The target was an archaeal acylphosphatase, with the sequence: MDEIQSLFKERARIHILVYGKVQGVFFRDYTKKEADKLGLTGWVKNIDDAVEIIAEGDKTKLREFILNCQKGNPLSKVEKTDYKWEEYTGKFDRFFINY

The starting antibody Fv, numbered sequentially along each chain, was: VH: DVQLQESGPSLVKPSQTLSLTCSVTGDSITSDDWSWIRKFPGNRLEYMGFVSDSGGTNYNPSLKSRISITRDTSKNQYYLDLNSVTTEDTATYYCANDSQYYWGQGTLVTVSA VL: DIVLTQSPATLSVTPGNSVSLSCRASQSIDFFLHWYQQKSHESPRLLIKYADTRESGIPSRFSGSGSGTDFTLSINSVETEDFGMYFCQQVKGLPRTFGGGTKLEIK

Folding the sequences together gives this model.
Amino acid sequence: MDEIQSLFKERARIHILVYGKVQGVFFRDYTKKEADKLGLTGWVKNIDDAVEIIAEGDKTKLREFILNCQKGNPLSKVEKTDYKWEEYTGKFDRFFINY
Amino acid sequence: DVQLQESGPSLVKPSQTLSLTCSVTGDSITSDDWSWIRKFPGNRLEYMGFVSDSGGTNYNPSLKSRISITRDTSKNQYYLDLNSVTTEDTATYYCANDSQYYWGQGTLVTVSA
Amino acid sequence: DIVLTQSPATLSVTPGNSVSLSCRASQSIDFFLHWYQQKSHESPRLLIKYADTRESGIPSRFSGSGSGTDFTLSINSVETEDFGMYFCQQVKGLPRTFGGGTKLEIK
């Protein structure tokens, strides 16, 4: 019974801001690669001095995705990751990079 | 069906380099990040670091001056080198994937004169 | 480093009874906590990831709860194969760190 309930409750949405040396270092490409591996939808873009991400999908995969954002790719240096859970919308069919 | 197996010497003298190999079967090491974890006498576990799917590394700061994690994608293996060991490095060493779902069996390395 | 304090160090239980194991973090780690079981002469086995998500193949008698700094692993109706060591691990901060473990033993 808990497994069935977990399946129906697993979809979520998360809004992430990533700070540090994260622009001009292929971090958005890294983010898309990680989101695609995890079956997540949404987008990533540069804003001001940060990278902004919206991701939707399985809640456990989203939790793993937050850790991947904190790790970053080799050329990046992630200093801070802020995140907030939001209500799932289901409006995305893929994960893409906004420019 | 992913399997990991540690290999290397079971006895290392102080001041030498501890070198271990993790052999991975059932998946390519380029499809995940791969870690080393050790368990000291008395059941204390320590996360040592990882090598990423692209070859980058991240190390526990307490080990950064002594640790190196490398890989050979053609052999599907990754490696631990720990320099300048002391008796305090005596532990069972495990390799594991990033999610720590797959673990090797562990190999006991004793550092003793 | 983020310190995880597990309590009790040893927990004696008669099979069929239920137990709760505690893990307390020195600072908030949100839900970034995993639980492992390690039996004698075996590798650690991932039980619960992200505080409350049971890993595939783990019996439903295991459950996790908590967030922030206080976490609990519950085992309902302990079975003889459940005896061994239990570790928590935080994965929010670098380096990842483990608790000192709780030994679950037969009463």

All structures and binding outcomes here were predicted by computation, and none was measured.

The first candidate carried heavy S52M + D53Y in CDR-H2. Ser52 had no steady target contact, while Asp53 formed salt bridges with target Lys33 and Lys37 but lay near the like-charged Glu34. The pair was predicted to stabilize the complex and became the reference. Heavy Met52 packed against target Tyr30, Gly72 and Asn73, while heavy Tyr53 lay against target Tyr30, Lys33 and Glu34 and hydrogen-bonded to Glu34. Added packing and relief of repulsion probably outweighed the lost salt bridges, though neither edit could be credited separately.

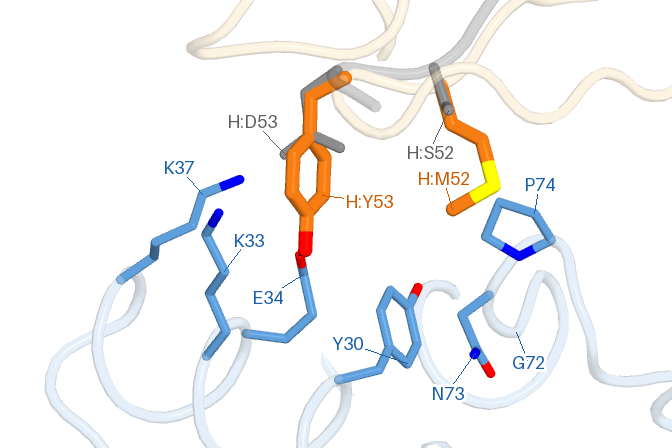
Heavy S52M + D53Y near target Tyr30, Lys33, Glu34, Gly72 and Asn73, with old side chains gray, new ones orange and target residues blue. In every panel, a dashed line is a polar contact in that particular model; the description keeps to bonds found in a majority of the models.

Heavy S31D + D33E changed CDR-H1, where Ser31 grazed target Lys37 and Asp33 formed a salt bridge with target Lys71. Predicted binding was far weaker. No reliable pose emerged, so the new contacts were unknown. Position 33 had kept its charge, which suggested that either its longer side chain or the added acid at 31 fitted poorly.

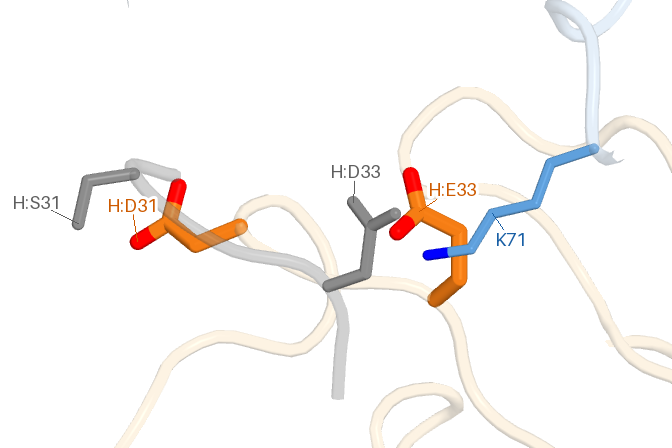
Heavy S31D + D33E with target Lys71.

Heavy F50T + G56Q replaced a CDR-H2 ring that packed against target Lys71 and a glycine that brushed target Pro74. The edits were expected to reduce affinity sharply, and the antibody could not be placed with confidence. Threonine may have left the lysine's hydrocarbon stem uncovered, or glutamine may have constrained the loop.

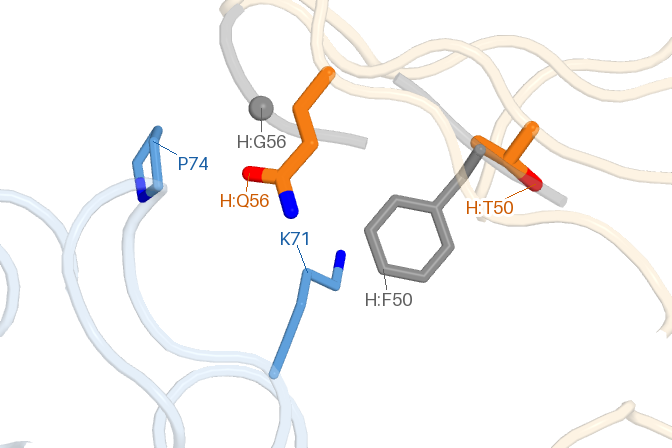
Heavy F50T + G56Q with target Lys71 and Pro74.

In CDR-L1, light F31S removed a ring that rested against target Arg63 and Trp85. This was predicted to destabilize the complex greatly, and the pose became uncertain. Serine was probably too small to replace the packing and had no charge with which to compensate.

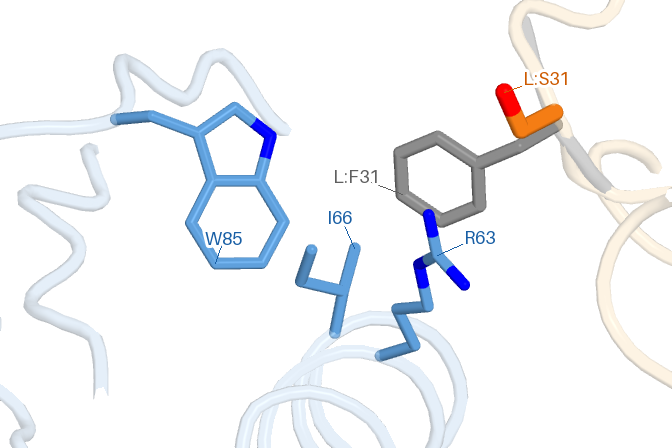
Light F31S overlaid on the reference pose, with target Arg63, Ile66 and Trp85.

Light F31E exchanged the same ring, with its contacts to target Arg63 and Trp85, for an acid. Predicted binding was stronger, and this candidate became the reference. Glu31 gave up the tryptophan contact but packed against the arginine and formed a salt bridge with it. Light Phe32 also gained packing on target Arg63, and light Thr53 a hydrogen bond to it. The position apparently needed a side chain able to engage that arginine, and glutamate supplied both reach and opposite charge.

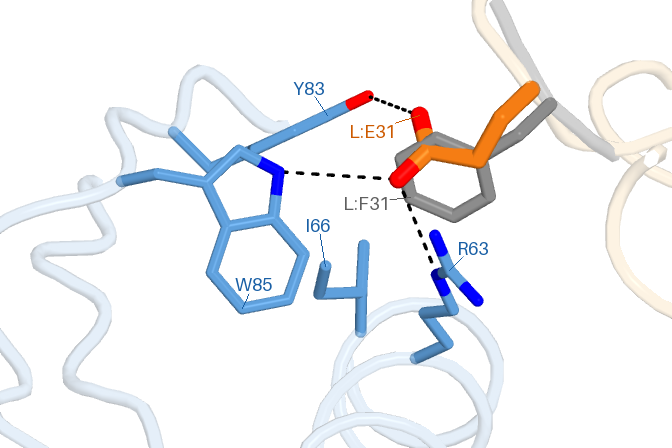
Light F31E with target Arg63, Ile66, Tyr83 and Trp85.

Heavy D33P + D98S replaced the CDR-H1 and CDR-H3 aspartates that formed salt bridges with target Lys71. A large reduction in affinity was expected, and no dependable pose was found. Depriving the lysine of its acidic partners was the likely cause, although proline could also have distorted the backbone.

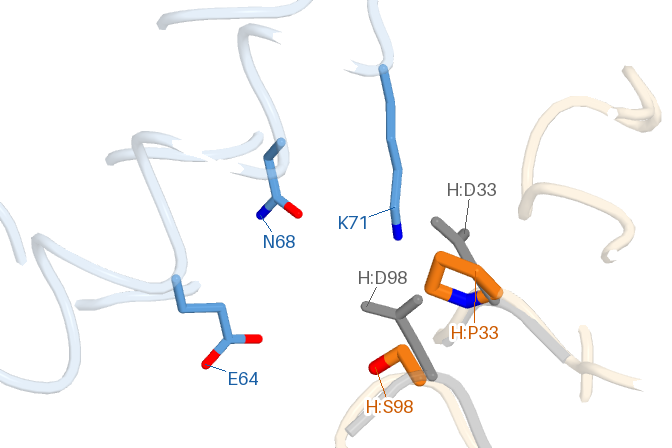
Heavy D33P + D98S overlaid on the reference pose, with target Glu64, Asn68 and Lys71.

Heavy S31W put a large aromatic group in place of the serine that grazed target Lys37. The edit was predicted to destabilize the complex. Tryptophan made only the same marginal contact, so its bulk added no useful packing, but the contacts did not explain the loss.

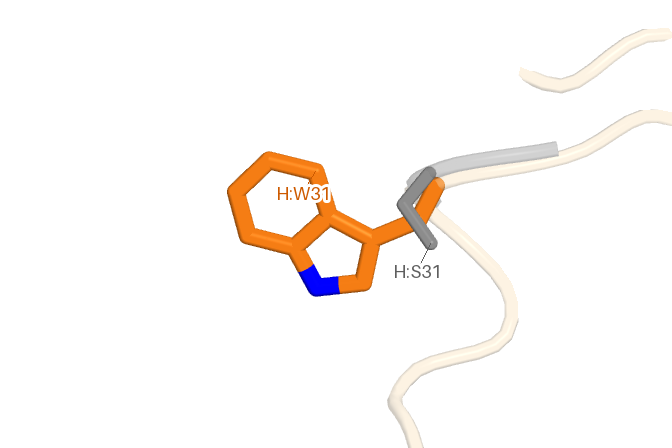
Heavy S31W, with no target residue close enough to be drawn.

Light Y50E altered a CDR-L2 tyrosine that packed along a target helix at Thr60, Arg63 and Leu67 and hydrogen-bonded to the backbone of Glu64. Predicted binding was much weaker, with no trustworthy pose. Glutamate probably could not reproduce the ring's broad coverage, and its charge may have been unwelcome beside target Glu64.

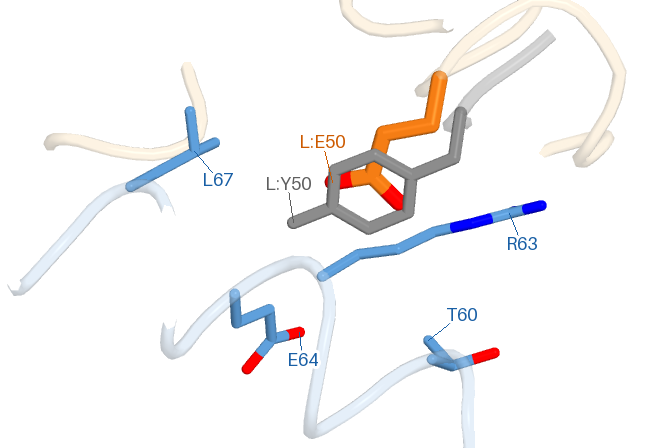
Light Y50E with target Thr60, Arg63, Glu64 and Leu67.

Light K49S shortened the neighboring framework lysine, which by then only skimmed target Thr60. Expected affinity was essentially unchanged, and the reference was kept. Serine made no steady contact, suggesting that the lysine had contributed little.

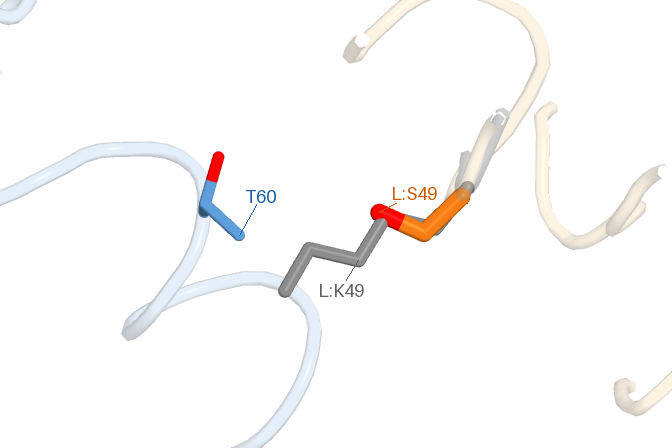
Light K49S with target Thr60.

Light F32L changed a CDR-L1 ring that lay against target Arg63, Ile66, Leu67 and Tyr83. The candidate was expected to reduce affinity. Leucine retained only the contact with Tyr83, and light Tyr50 lost its packing on target Thr60. Gains elsewhere, including a backbone hydrogen bond from light Val91 to target Gln70, did not compensate. Hydrophobicity alone seemed insufficient, since the smaller side chain no longer spanned the patch between the target's helix and strand.

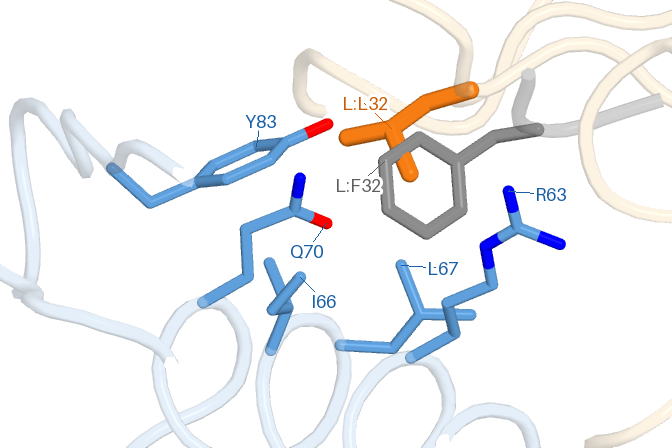
Light F32L with target Arg63, Ile66, Leu67, Gln70 and Tyr83.

Light L94N replaced a CDR-L3 leucine that had no steady target contact. It was predicted to stabilize the complex and was carried forward in the new reference. Asparagine made no steady contact either, leaving the gain unexplained by the interface. An effect on the loop's own conformation was possible.

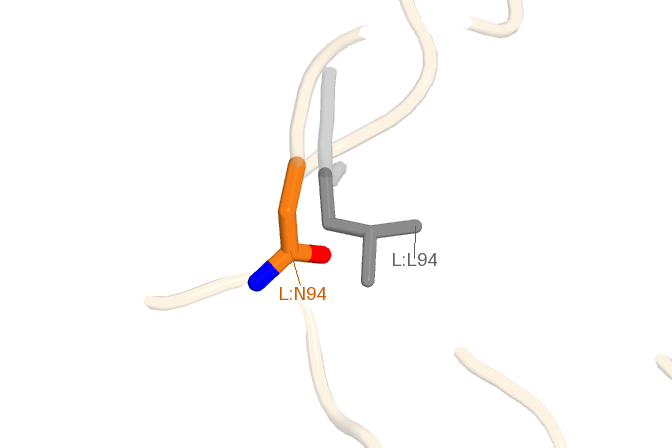
Light L94N, with no target residue close enough to be drawn.

Heavy D33E, now on its own, lengthened the acid that paired with target Lys71. Predicted binding was far weaker. Glutamate still formed the salt bridge, so the contacts did not account for the drop; the extra methylene may have strained the local geometry. This edit alone could have explained the earlier result with heavy S31D + D33E.

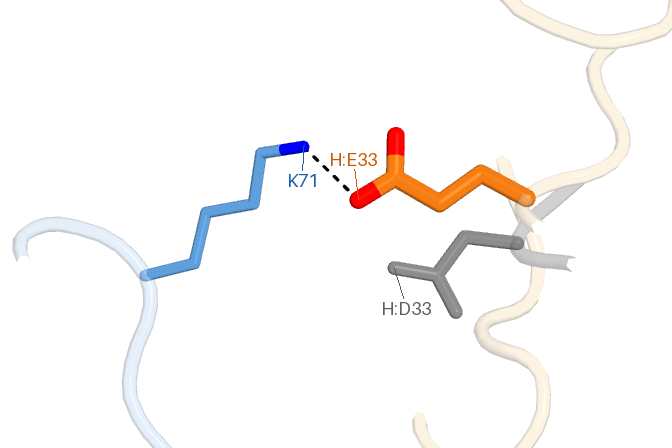
Heavy D33E with target Lys71.

Heavy Y53R replaced the tyrosine that packed on target Lys33 and hydrogen-bonded to target Glu34. Predicted binding stayed about level, and the reference retained tyrosine. Arginine instead packed against target Lys37, despite their like charges. The site appeared to tolerate another large side chain, perhaps because new packing offset the repulsion and lost contacts.

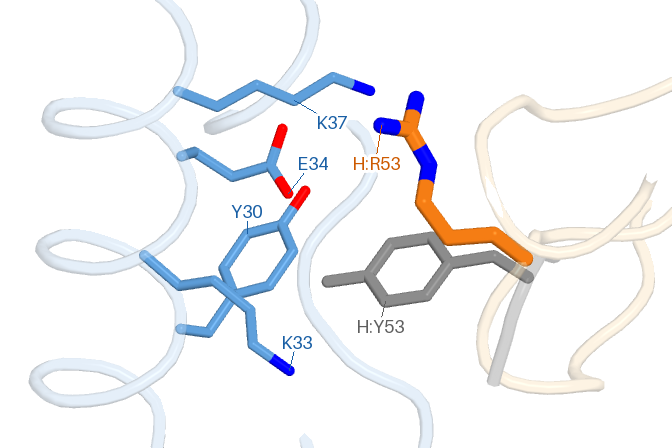
Heavy Y53R with target Tyr30, Lys33, Glu34 and Lys37.

Light D52P + K92R changed a CDR-L2 aspartate that formed a salt bridge with target Arg63 and a CDR-L3 lysine with a backbone hydrogen bond to target Gln70. Together they were expected to reduce affinity. Arg92 kept that bond and added hydrogen bonds to target Gln70 and the backbone of target Thr81. Pro52, however, made no steady contact, and the hydrogen bonds from light Tyr50 to target Glu64 and from light Thr53 to target Arg63 disappeared. Disruption of CDR-L2 probably outweighed the gains, although the edits were not separated.

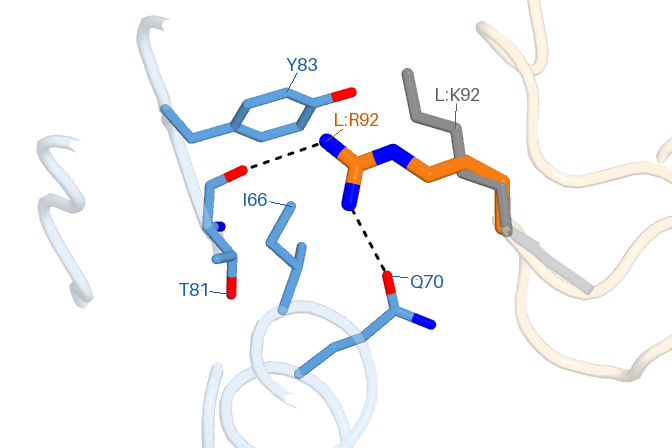
Light K92R with target Ile66, Gln70, Thr81 and Tyr83.

Light Y50K put a positive charge in place of the tyrosine that covered target Thr60, Arg63, Glu64 and Leu67 and bonded to the Glu64 backbone. The complex was predicted to be strongly destabilized, and no pose was reliable. Since glutamate had fared similarly, loss of the ring was a likelier explanation than the sign of the charge.

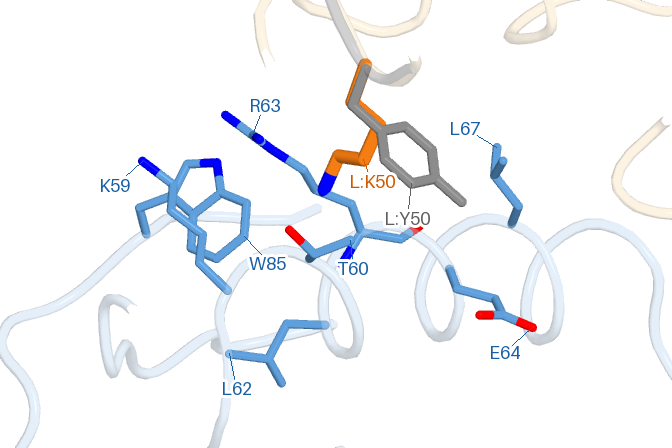
Light Y50K overlaid on the reference pose, with target Thr60, Arg63, Glu64 and Leu67 among the residues drawn.

Light Y50R offered a flat guanidinium group in place of the same helix-covering tyrosine. Expected affinity fell steeply, and the pose was again unresolved. Arginine's length and planar tip apparently could not stand in for an uncharged aromatic ring, and target Arg63 may have repelled it.

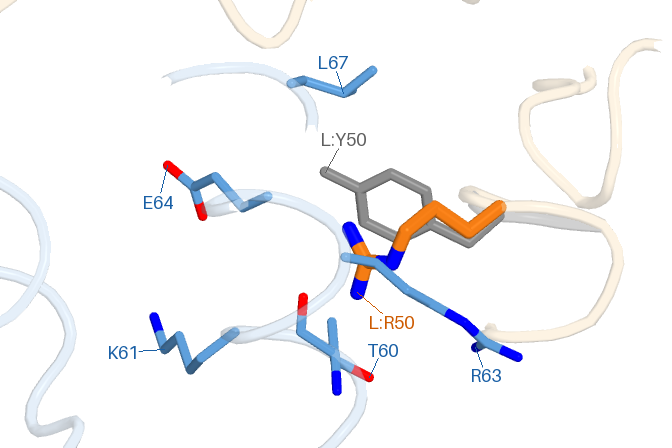
Light Y50R overlaid on the reference pose, with target Thr60, Lys61, Arg63, Glu64 and Leu67.

The next candidate combined heavy Y53I + light D30L. Heavy Tyr53 had packed on target Lys33 and hydrogen-bonded to target Glu34, while light Asp30, in CDR-L1, had hydrogen-bonded to target Tyr83. Predicted binding was much weaker, and the antibody had no well-defined placement. Neither aliphatic side chain could supply those hydrogen bonds, but the loss could not be assigned to either edit.

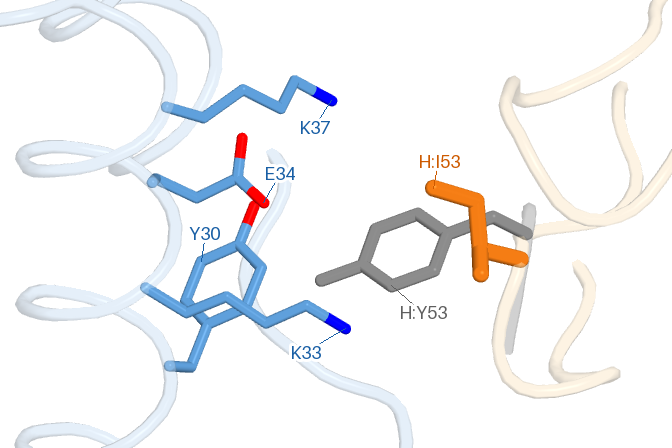
Heavy Y53I with target Tyr30, Lys33, Glu34 and Lys37.

Heavy M52D put an acid in place of the methionine, which in this reference packed against target Lys71. The edit was predicted to destabilize the complex severely. Aspartate formed no salt bridge with the lysine and merely grazed target Pro74. Heavy Tyr53 also lost its hydrogen bond to target Glu34, and heavy Ser54 its packing on target Pro74. Methionine's long nonpolar side chain had probably helped seat the whole loop.

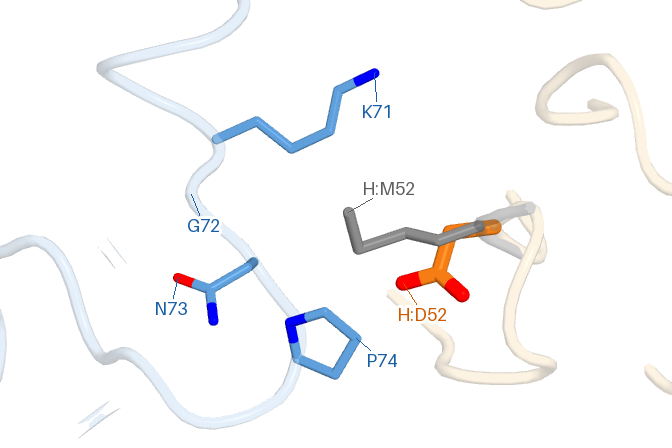
Heavy M52D with target Lys71, Gly72, Asn73 and Pro74.

The best design overall carried heavy S52M + D53Y and light F31E + L94N. Its modelled interface was confident, and its predicted binding was far stronger than that of the starting antibody.

Its sequence was: VH: DVQLQESGPSLVKPSQTLSLTCSVTGDSITSDDWSWIRKFPGNRLEYMGFVMYSGGTNYNPSLKSRISITRDTSKNQYYLDLNSVTTEDTATYYCANDSQYYWGQGTLVTVSA VL: DIVLTQSPATLSVTPGNSVSLSCRASQSIDEFLHWYQQKSHESPRLLIKYADTRESGIPSRFSGSGSGTDFTLSINSVETEDFGMYFCQQVKGNPRTFGGGTKLEIK

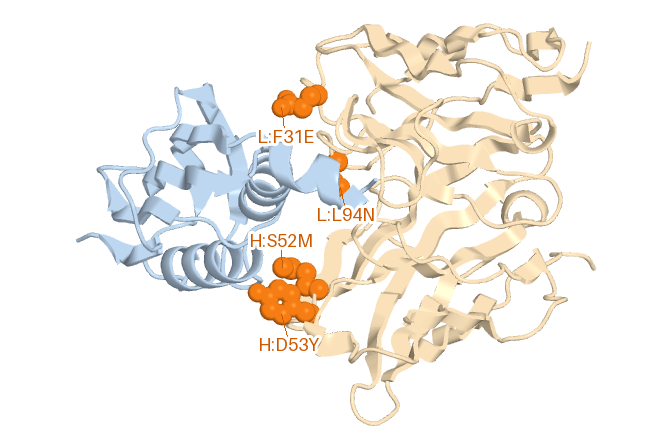
The final complex, with the target pale blue, the antibody pale orange and side chains that differ from the start as orange spheres.

The predictions favored an interface built around target Lys71 and Arg63, each met by both acids and packing. At Lys71, the acids were heavy Asp33 and Asp98, with the shorter aspartate preferred at 33, and the packing came from heavy Phe50 and Met52. At Arg63, light Glu31 and Asp52 supplied the charge and light Thr53 a hydrogen bond. Aromatic rings were favored at light 32, over target Ile66, Leu67 and Tyr83, and at light 50, along the helix from target Thr60 to Leu67. Heavy 53 accepted tyrosine or arginine, light 49 tolerated serine, and light 94 favored asparagine over leucine for no evident interface reason.

The predictions disfavored any tested charge at light 50, serine at light 31, leucine at light 32, tryptophan at heavy 31, glutamate at heavy 33 and aspartate at heavy 52. The case for retaining heavy Phe50 and Asp98 and light Asp30 and Asp52 was less certain, since each had been changed only alongside another residue. Overall, the models favored charge where it could reach an opposite charge without sacrificing the broad packing around it.